A nanobody against a CAP-Gly domain-containing protein

The target is a CAP-Gly domain-containing protein from Spiruromorpha.

Target sequence: MIQASNEGELISKRDIGKKVIVGRVGSGTLMYVGPVEGKTGIFCGIELDRPEGKHDGTYQGIAYFHCAPQHGIFAPSYKVELLQQVPISVKREESSKKFYN

Starting nanobody, numbered sequentially along the chain: QVQLVESGGGVVQPGRSLRLSCAASGSISSFQRMGWYRQAPGKQRELVASIFIASDITNYADSVKGRFTISRDNSKNTMYLQMNSLKPEDTAVYYCYAFRILGAVAGRINGKTYWGQGTQVTVSS

This is the structural model for those sequences.
């Protein structure tokens, strides 16, 4: 039982660019975190990997981000989870030991 | 006002490599994001790879992970896509794109997307 609510509340603008899963919809890239006109609460704008979204990053005349048509979706932040990927430059270098005689 | 020009496409055998370039007519450091889409005949355009310019965070479609690498050279205003271990299903027109925020008007973000004309990549056995 740990901190299920923490996962939904941890997404912030500094996560823009990271891979995410949108529940029941699919995976994509986090493109925007913030308010969306006409909606209540904080939303994530996502560029989905597949064309299963609703827009191209422009919603009701405002360009929040860009993606190909039908790749864009806004979801409430609590429906979005970060994929646990660490940039390759982080701490991968141990023990590639070479054996010499 | 910004123009993007792709190059490096061609016809290659499966398993070979190609490197695509996308030269911008202005500084790429002003973009928020650049990347590559591709479109095969009869299919919808799909994202291949992207890079967030300020952070260097990169993203790849599952179908190309481990084989393709996106990179950039700010001094040449050029973005690259190194494509290794090419497969017939990689055959497509590849388009570079870039997104730039033009400003915030009345507290709203407003951006613009730029596209190249595309370069053909054909992987034939």

All structures and changes in binding described here are computed predictions, not measurements.

The first design substitutes Y to N at binder position 97, in CDR3, where the tyrosine rests against the target's H66. The predicted effect on binding, relative to the starting design, is a large improvement. The asparagine only grazes H66, so added contact does not explain the gain; a compact polar group may simply fit here better than a bulky ring. N97 is carried forward.

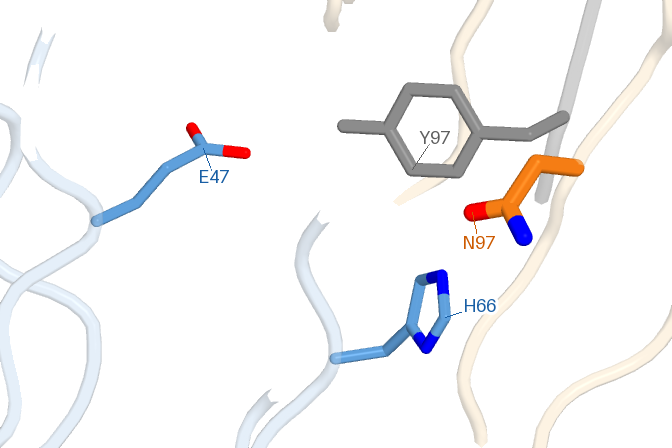
Y to N at position 97 near target E47 and H66, with the old side chain gray, the new one orange and target residues blue. Only one of the repeated predictions is pictured each time, with dashes for its possible hydrogen bonds; the description keeps to bonds found in a majority of the models.

Two CDR2 substitutions come next, F to V at position 52 and N to L at position 59. F52 covers target I16, G17, T29 and M31, while N59 brushes G17, K19 and T29. This variant should bind much less tightly than the best design so far. The binder sits differently, with V52 hardly reaching M31 and L59 lying against target E47 and D49. Losing the ring may unseat CDR2, but the two effects cannot be separated.

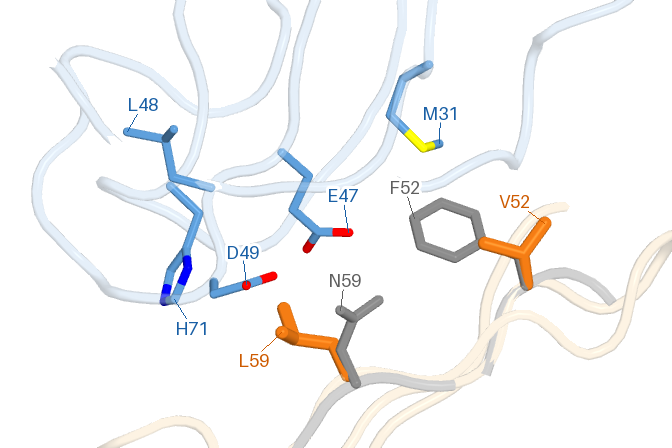
F to V at 52 and N to L at 59 near target M31, E47 and D49, with the old binder overlaid on the new pose.

In CDR3, N to Y at position 97 is paired with F to Y at position 99. N97 grazes target H66, and F99 lies along A63, Y64, F65 and H66. With these substitutions, predicted binding goes down sharply, and no reliable complex emerges. Restoring the less favorable Y97 could be enough to explain this, so the effect of a hydroxyl at position 99 remains unknown.

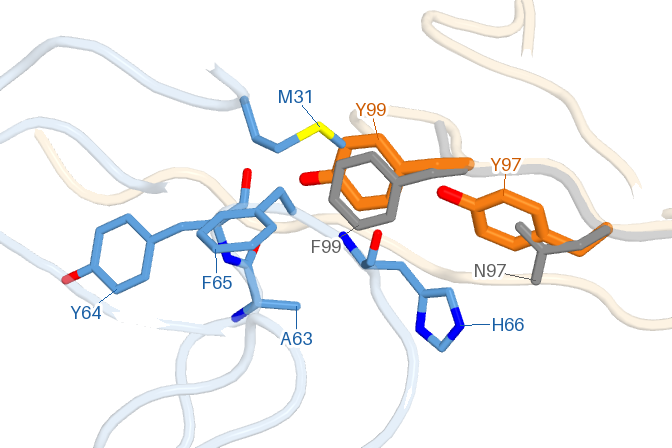
N to Y at 97 and F to Y at 99, overlaid on the earlier pose near target M31 and A63 to H66.

Another design combines R to L at position 33, in CDR1, with N to Q at position 97. R33 touches target M31, forms a salt bridge with E47 and hydrogen-bonds to the H66 backbone; N97 lightly contacts H66. The pair greatly reduces predicted binding and leaves the binder's placement uncertain. Leucine can make neither of the arginine's polar interactions, a plausible cause, although the longer glutamine may also contribute.

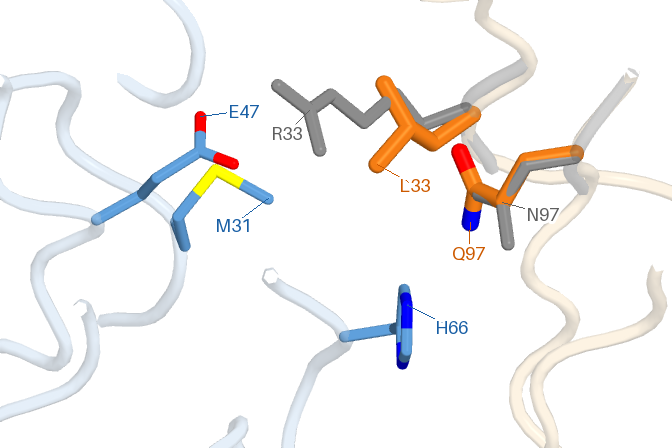
R to L at 33 and N to Q at 97, overlaid on the earlier pose near target M31, E47 and H66.

F to S at position 52 replaces the binder ring that spans target I16, G17, T29 and M31. Following this substitution, the target is expected to be bound far worse than by the best design so far. No dependable binding arrangement is found. Serine is small and polar, and probably leaves this largely nonpolar patch uncovered.

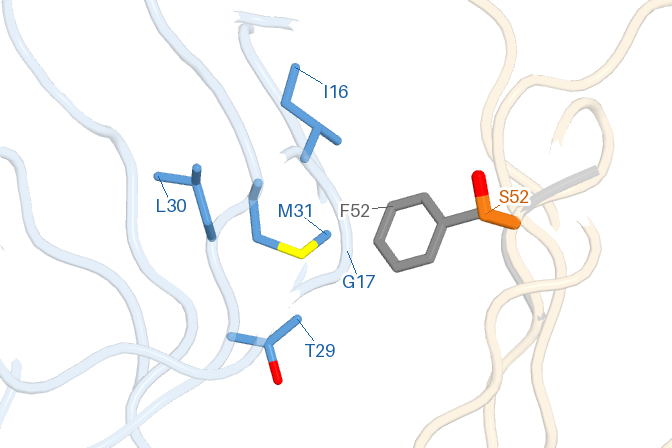
F to S at 52, overlaid on the earlier pose near target I16, G17, T29 and M31.

The next design changes CDR3 with N to W at position 110 and T to H at position 113. N110 has no persistent contact with the target, while T113 sits against H66. Computed binding is greatly reduced, and the complex is poorly defined. Histidine might crowd the target's H66, or tryptophan might disturb the loop; neither is tested alone.

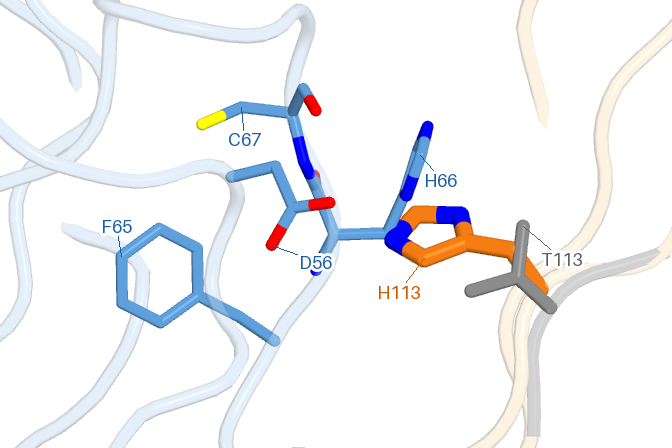
T to H at 113, overlaid on the earlier pose near target D56, F65, H66 and C67.

T to V at position 113 alters the same binder threonine beside target H66. What this does to predicted binding, relative to the best design so far, is improve it. Valine keeps the contact, while binder N97 gains a hydrogen bond to H66 and binder I109 gains contact with target Y32. Valine has threonine's branched shape with a methyl in place of the hydroxyl, which may suit the histidine ring and help the loop settle. V113 is carried forward with N97.

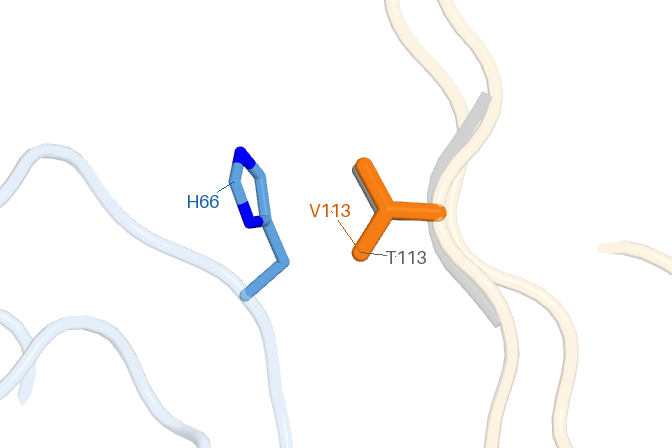
T to V at 113 beside target H66.

F to E at position 99 replaces the binder ring lying along target A63 to H66. The variant should bind much less tightly than the best design so far. It has no trustworthy placement on the target. A carboxylate is costly to strip of water and is probably a poor substitute for a broad nonpolar face against this aromatic-rich stretch.

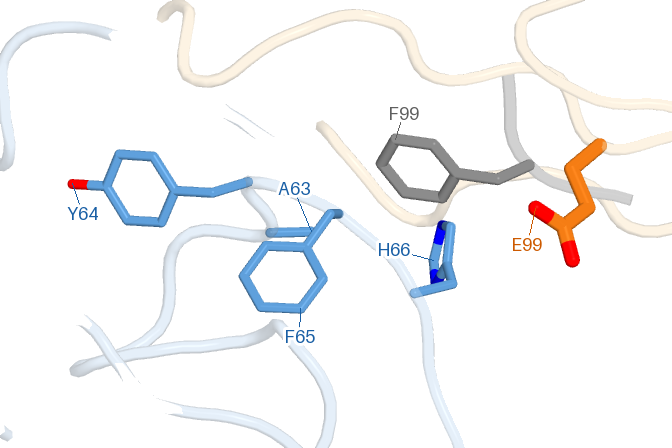
F to E at 99 near target A63, Y64, F65 and H66.

N to G at position 97 comes together with G to A at position 111. N97 hydrogen-bonds to target H66, and the backbone of G111 hydrogen-bonds to that of A63. With both substitutions, modelled binding falls steeply. G97 makes no lasting contact, and A111 only skims A63. Binder R33 also loses its bond to the H66 backbone, and F99 loses contact with A63 and Y64. The spread of losses suggests a loosened CDR3, without showing which substitution causes it.

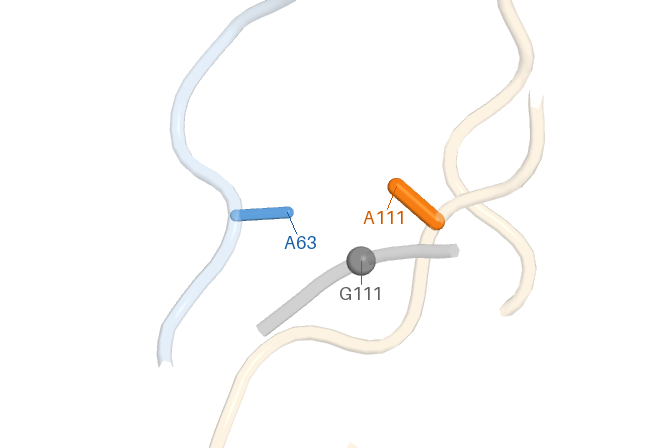
G to A at 111 beside target A63.

Two binder arginines change next, R to Y at position 33 and R to Y at position 108. R33 engages target M31, E47 and the H66 backbone, whereas R108, in CDR3, only brushes E37. In this binder, the pair greatly reduces predicted binding. Y33 retains the M31 contact and backbone bond but lacks the E47 salt bridge, and Y108 rests on target P35, E37 and I62. Binder N97 loses its hydrogen bond to H66, and F99 its contact there. The missing salt bridge is a plausible, though not isolated, cause.

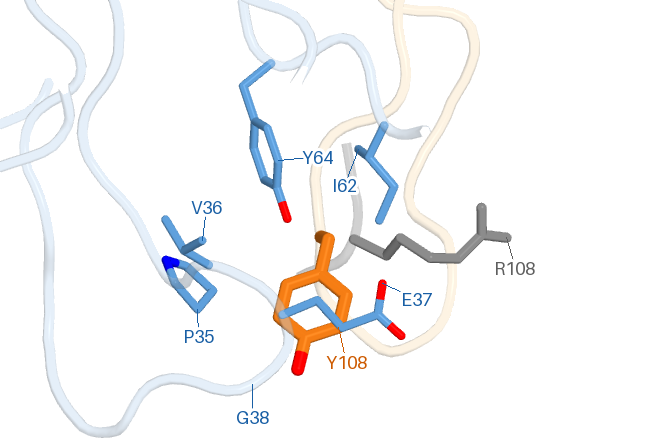
R to Y at 108 near target P35, E37, I62 and Y64.

R to I at position 108 replaces only the binder arginine that brushes target E37. The target is expected to be bound about as well as by the best design so far. Isoleucine contacts target P35, E37, I62 and Y64, and binder framework residue Y37 gains contact with A68, yet the added contact brings no clear benefit. The charge at 108 appears dispensable, which casts more suspicion on position 33 in the preceding design. R108 stays.

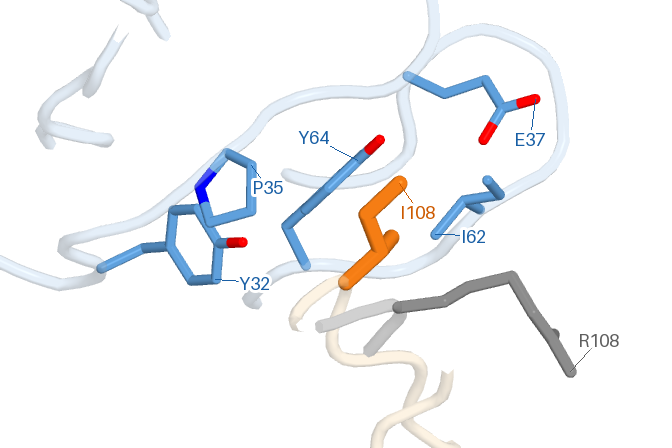
R to I at 108 near target Y32, P35, E37, I62 and Y64.

F to I at position 52 exchanges the binder's ring over target I16, G17, T29 and M31 for a branched hydrocarbon. Predicted binding is greatly reduced. Isoleucine reaches G17 and M31 but not I16 or T29. Elsewhere, binder Y37 gains a hydrogen bond to target H66, and binder N110 loses one to the A63 backbone. Nonpolar character alone seems insufficient here; the patch probably needs the breadth of the phenyl ring.

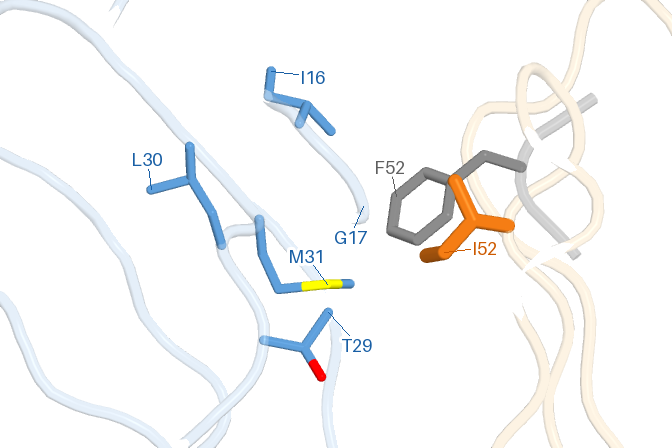
F to I at 52 near target I16, G17, T29 and M31.

G to I at position 111 adds a side chain where the binder's backbone pairs with that of target A63. The computed effect on binding, relative to the best design so far, is essentially nothing. Isoleucine lies against A63 and F65 in place of the backbone bond. Binder F99 trades target A63 and Y64 for M31, and N110 loses its bond to A63. Gains and losses may cancel, and G111 stays. Tolerance of this bulk suggests, without proving it, that glycine at 97 was the problem when paired with A111.

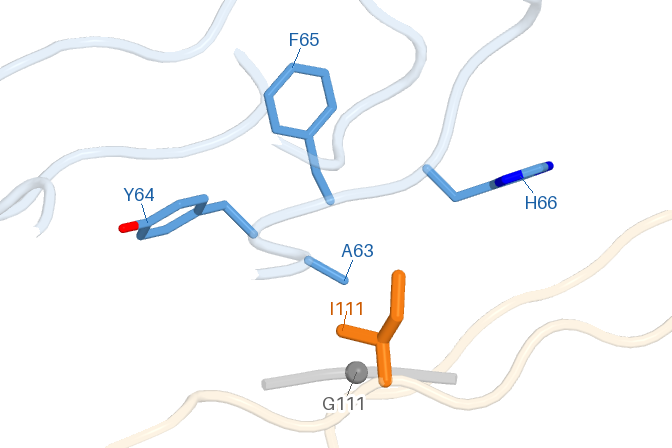
G to I at 111 near target A63, Y64, F65 and H66.

The following design joins F to A at position 52 with V to F at position 113. F52 covers the target patch around G17 and M31, and V113 contacts H66. This variant should bind far less tightly than the best design so far. Its position on the target is unresolved. Removing the ring at 52 is likely enough, given the serine and isoleucine results, so little is learned about phenylalanine at 113.

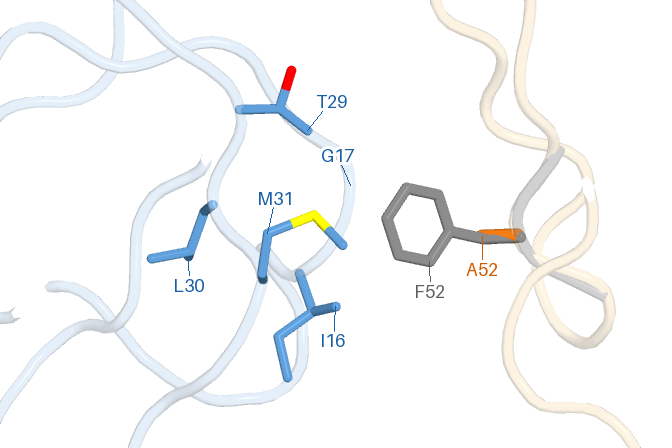
F to A at 52, overlaid on the earlier pose near target I16, G17, T29 and M31.

I to K at position 57 changes a CDR2 residue that rests on target G17. With this substitution, predicted binding drops sharply, and no convincing complex forms. Glycine exposes backbone that a nonpolar side chain can cover closely. Lysine may do this poorly, and it would bring positive charge near the target's R14 and K18.

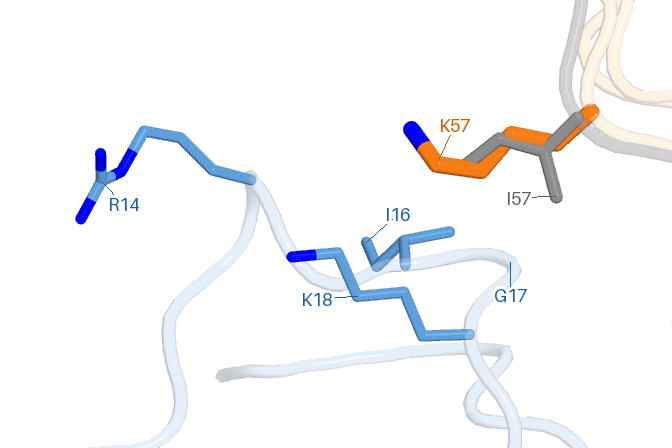
I to K at 57, overlaid on the earlier pose near target R14, I16, G17 and K18.

F to T at position 52 is combined with F to I at position 99. The binder's F52 spans target I16, G17, T29 and M31, and its F99 spans A63 to H66. Together the substitutions greatly reduce modelled binding, leaving no well-defined arrangement. Smaller branched side chains probably cover too little surface, although the sensitivity of position 52 prevents a separate judgment of I99.

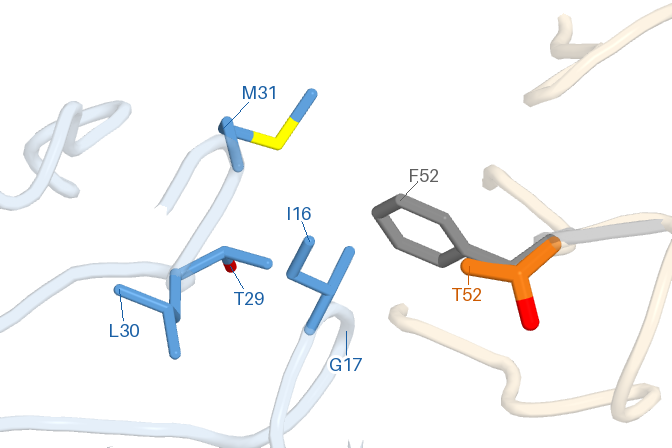
F to T at 52, overlaid on the earlier pose near target I16, G17, T29 and M31.

N to H at position 59 accompanies I to P at position 109. N59 lightly contacts target G17, K19 and T29, while I109, in CDR3, lies against Y32 and Y64. The target is predicted to be bound better than by the best design so far. H59 hydrogen-bonds to the G17 backbone and sits against K19 and T29, and P109 contacts I62 and Y64. The gain comes despite lost hydrogen bonds from binder N97 to H66 and from N110 and G111 to A63. Histidine may fill its site better and proline may stiffen the loop, but neither can be credited alone. Both are carried forward.

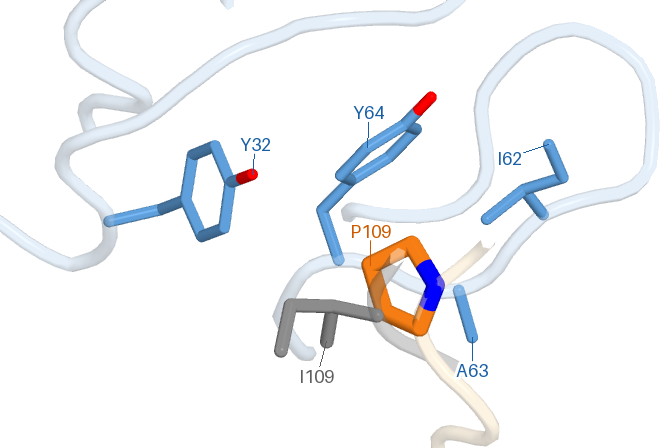
I to P at 109 near target Y32, I62, A63 and Y64.

F to H at position 52 is paired with V to Y at position 113. F52 covers target I16, G17, T29 and M31, and V113 sits against H66. Expected binding is greatly reduced, and the binder cannot be placed with confidence. Histidine may be too small and polar for the patch, and tyrosine may crowd H66, but their contributions are not separated.

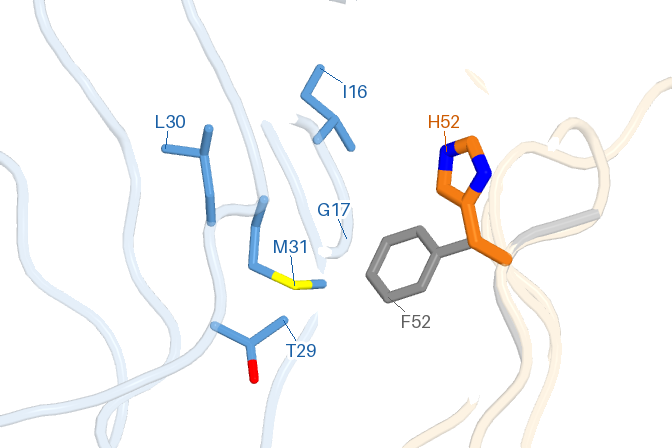
F to H at 52, overlaid on the earlier pose near target I16, G17, T29 and M31.

The best design overall carries H59, N97, P109 and V113. It is predicted to bind far better than the starting nanobody, with a confidently modelled interface.

Final sequence: QVQLVESGGGVVQPGRSLRLSCAASGSISSFQRMGWYRQAPGKQRELVASIFIASDITHYADSVKGRFTISRDNSKNTMYLQMNSLKPEDTAVYYCNAFRILGAVAGRPNGKVYWGQGTQVTVSS

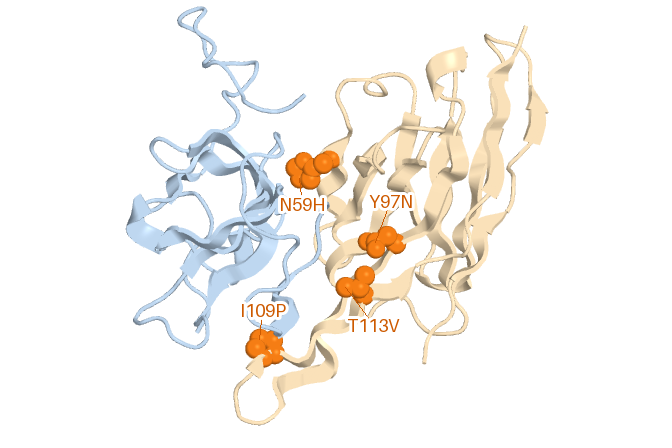
The final complex, with the target pale blue, the binder pale orange and side chains that differ from the start shown as orange spheres.

The predictions favor a binder that covers two target surfaces with phenyl rings: F52 over I16, G17, T29 and M31, and F99 along A63 to H66. Beside F52, they favor nonpolar I57 against target G17. Binder R33 links the two surfaces, touching M31 and the H66 backbone while pairing with E47, and seems worth keeping, though it is never changed alone. Around target H66, the preference is for compact, polar N97 and small, nonpolar V113, alongside framework W115. H59 near target G17, K19 and T29 and P109 against I62 and Y64 are favored as a pair. Binder positions 108 and 111 each accept isoleucine without a predicted gain.

The predictions disfavor smaller or polar replacements at binder position 52, glutamate at 99, lysine at 57 and tyrosine at 97. Large rings at 113 are suspect, but appear only alongside other substitutions. Overall, well-fitted side chains at these sites seem to matter more than extra contacts or hydrogen bonds elsewhere.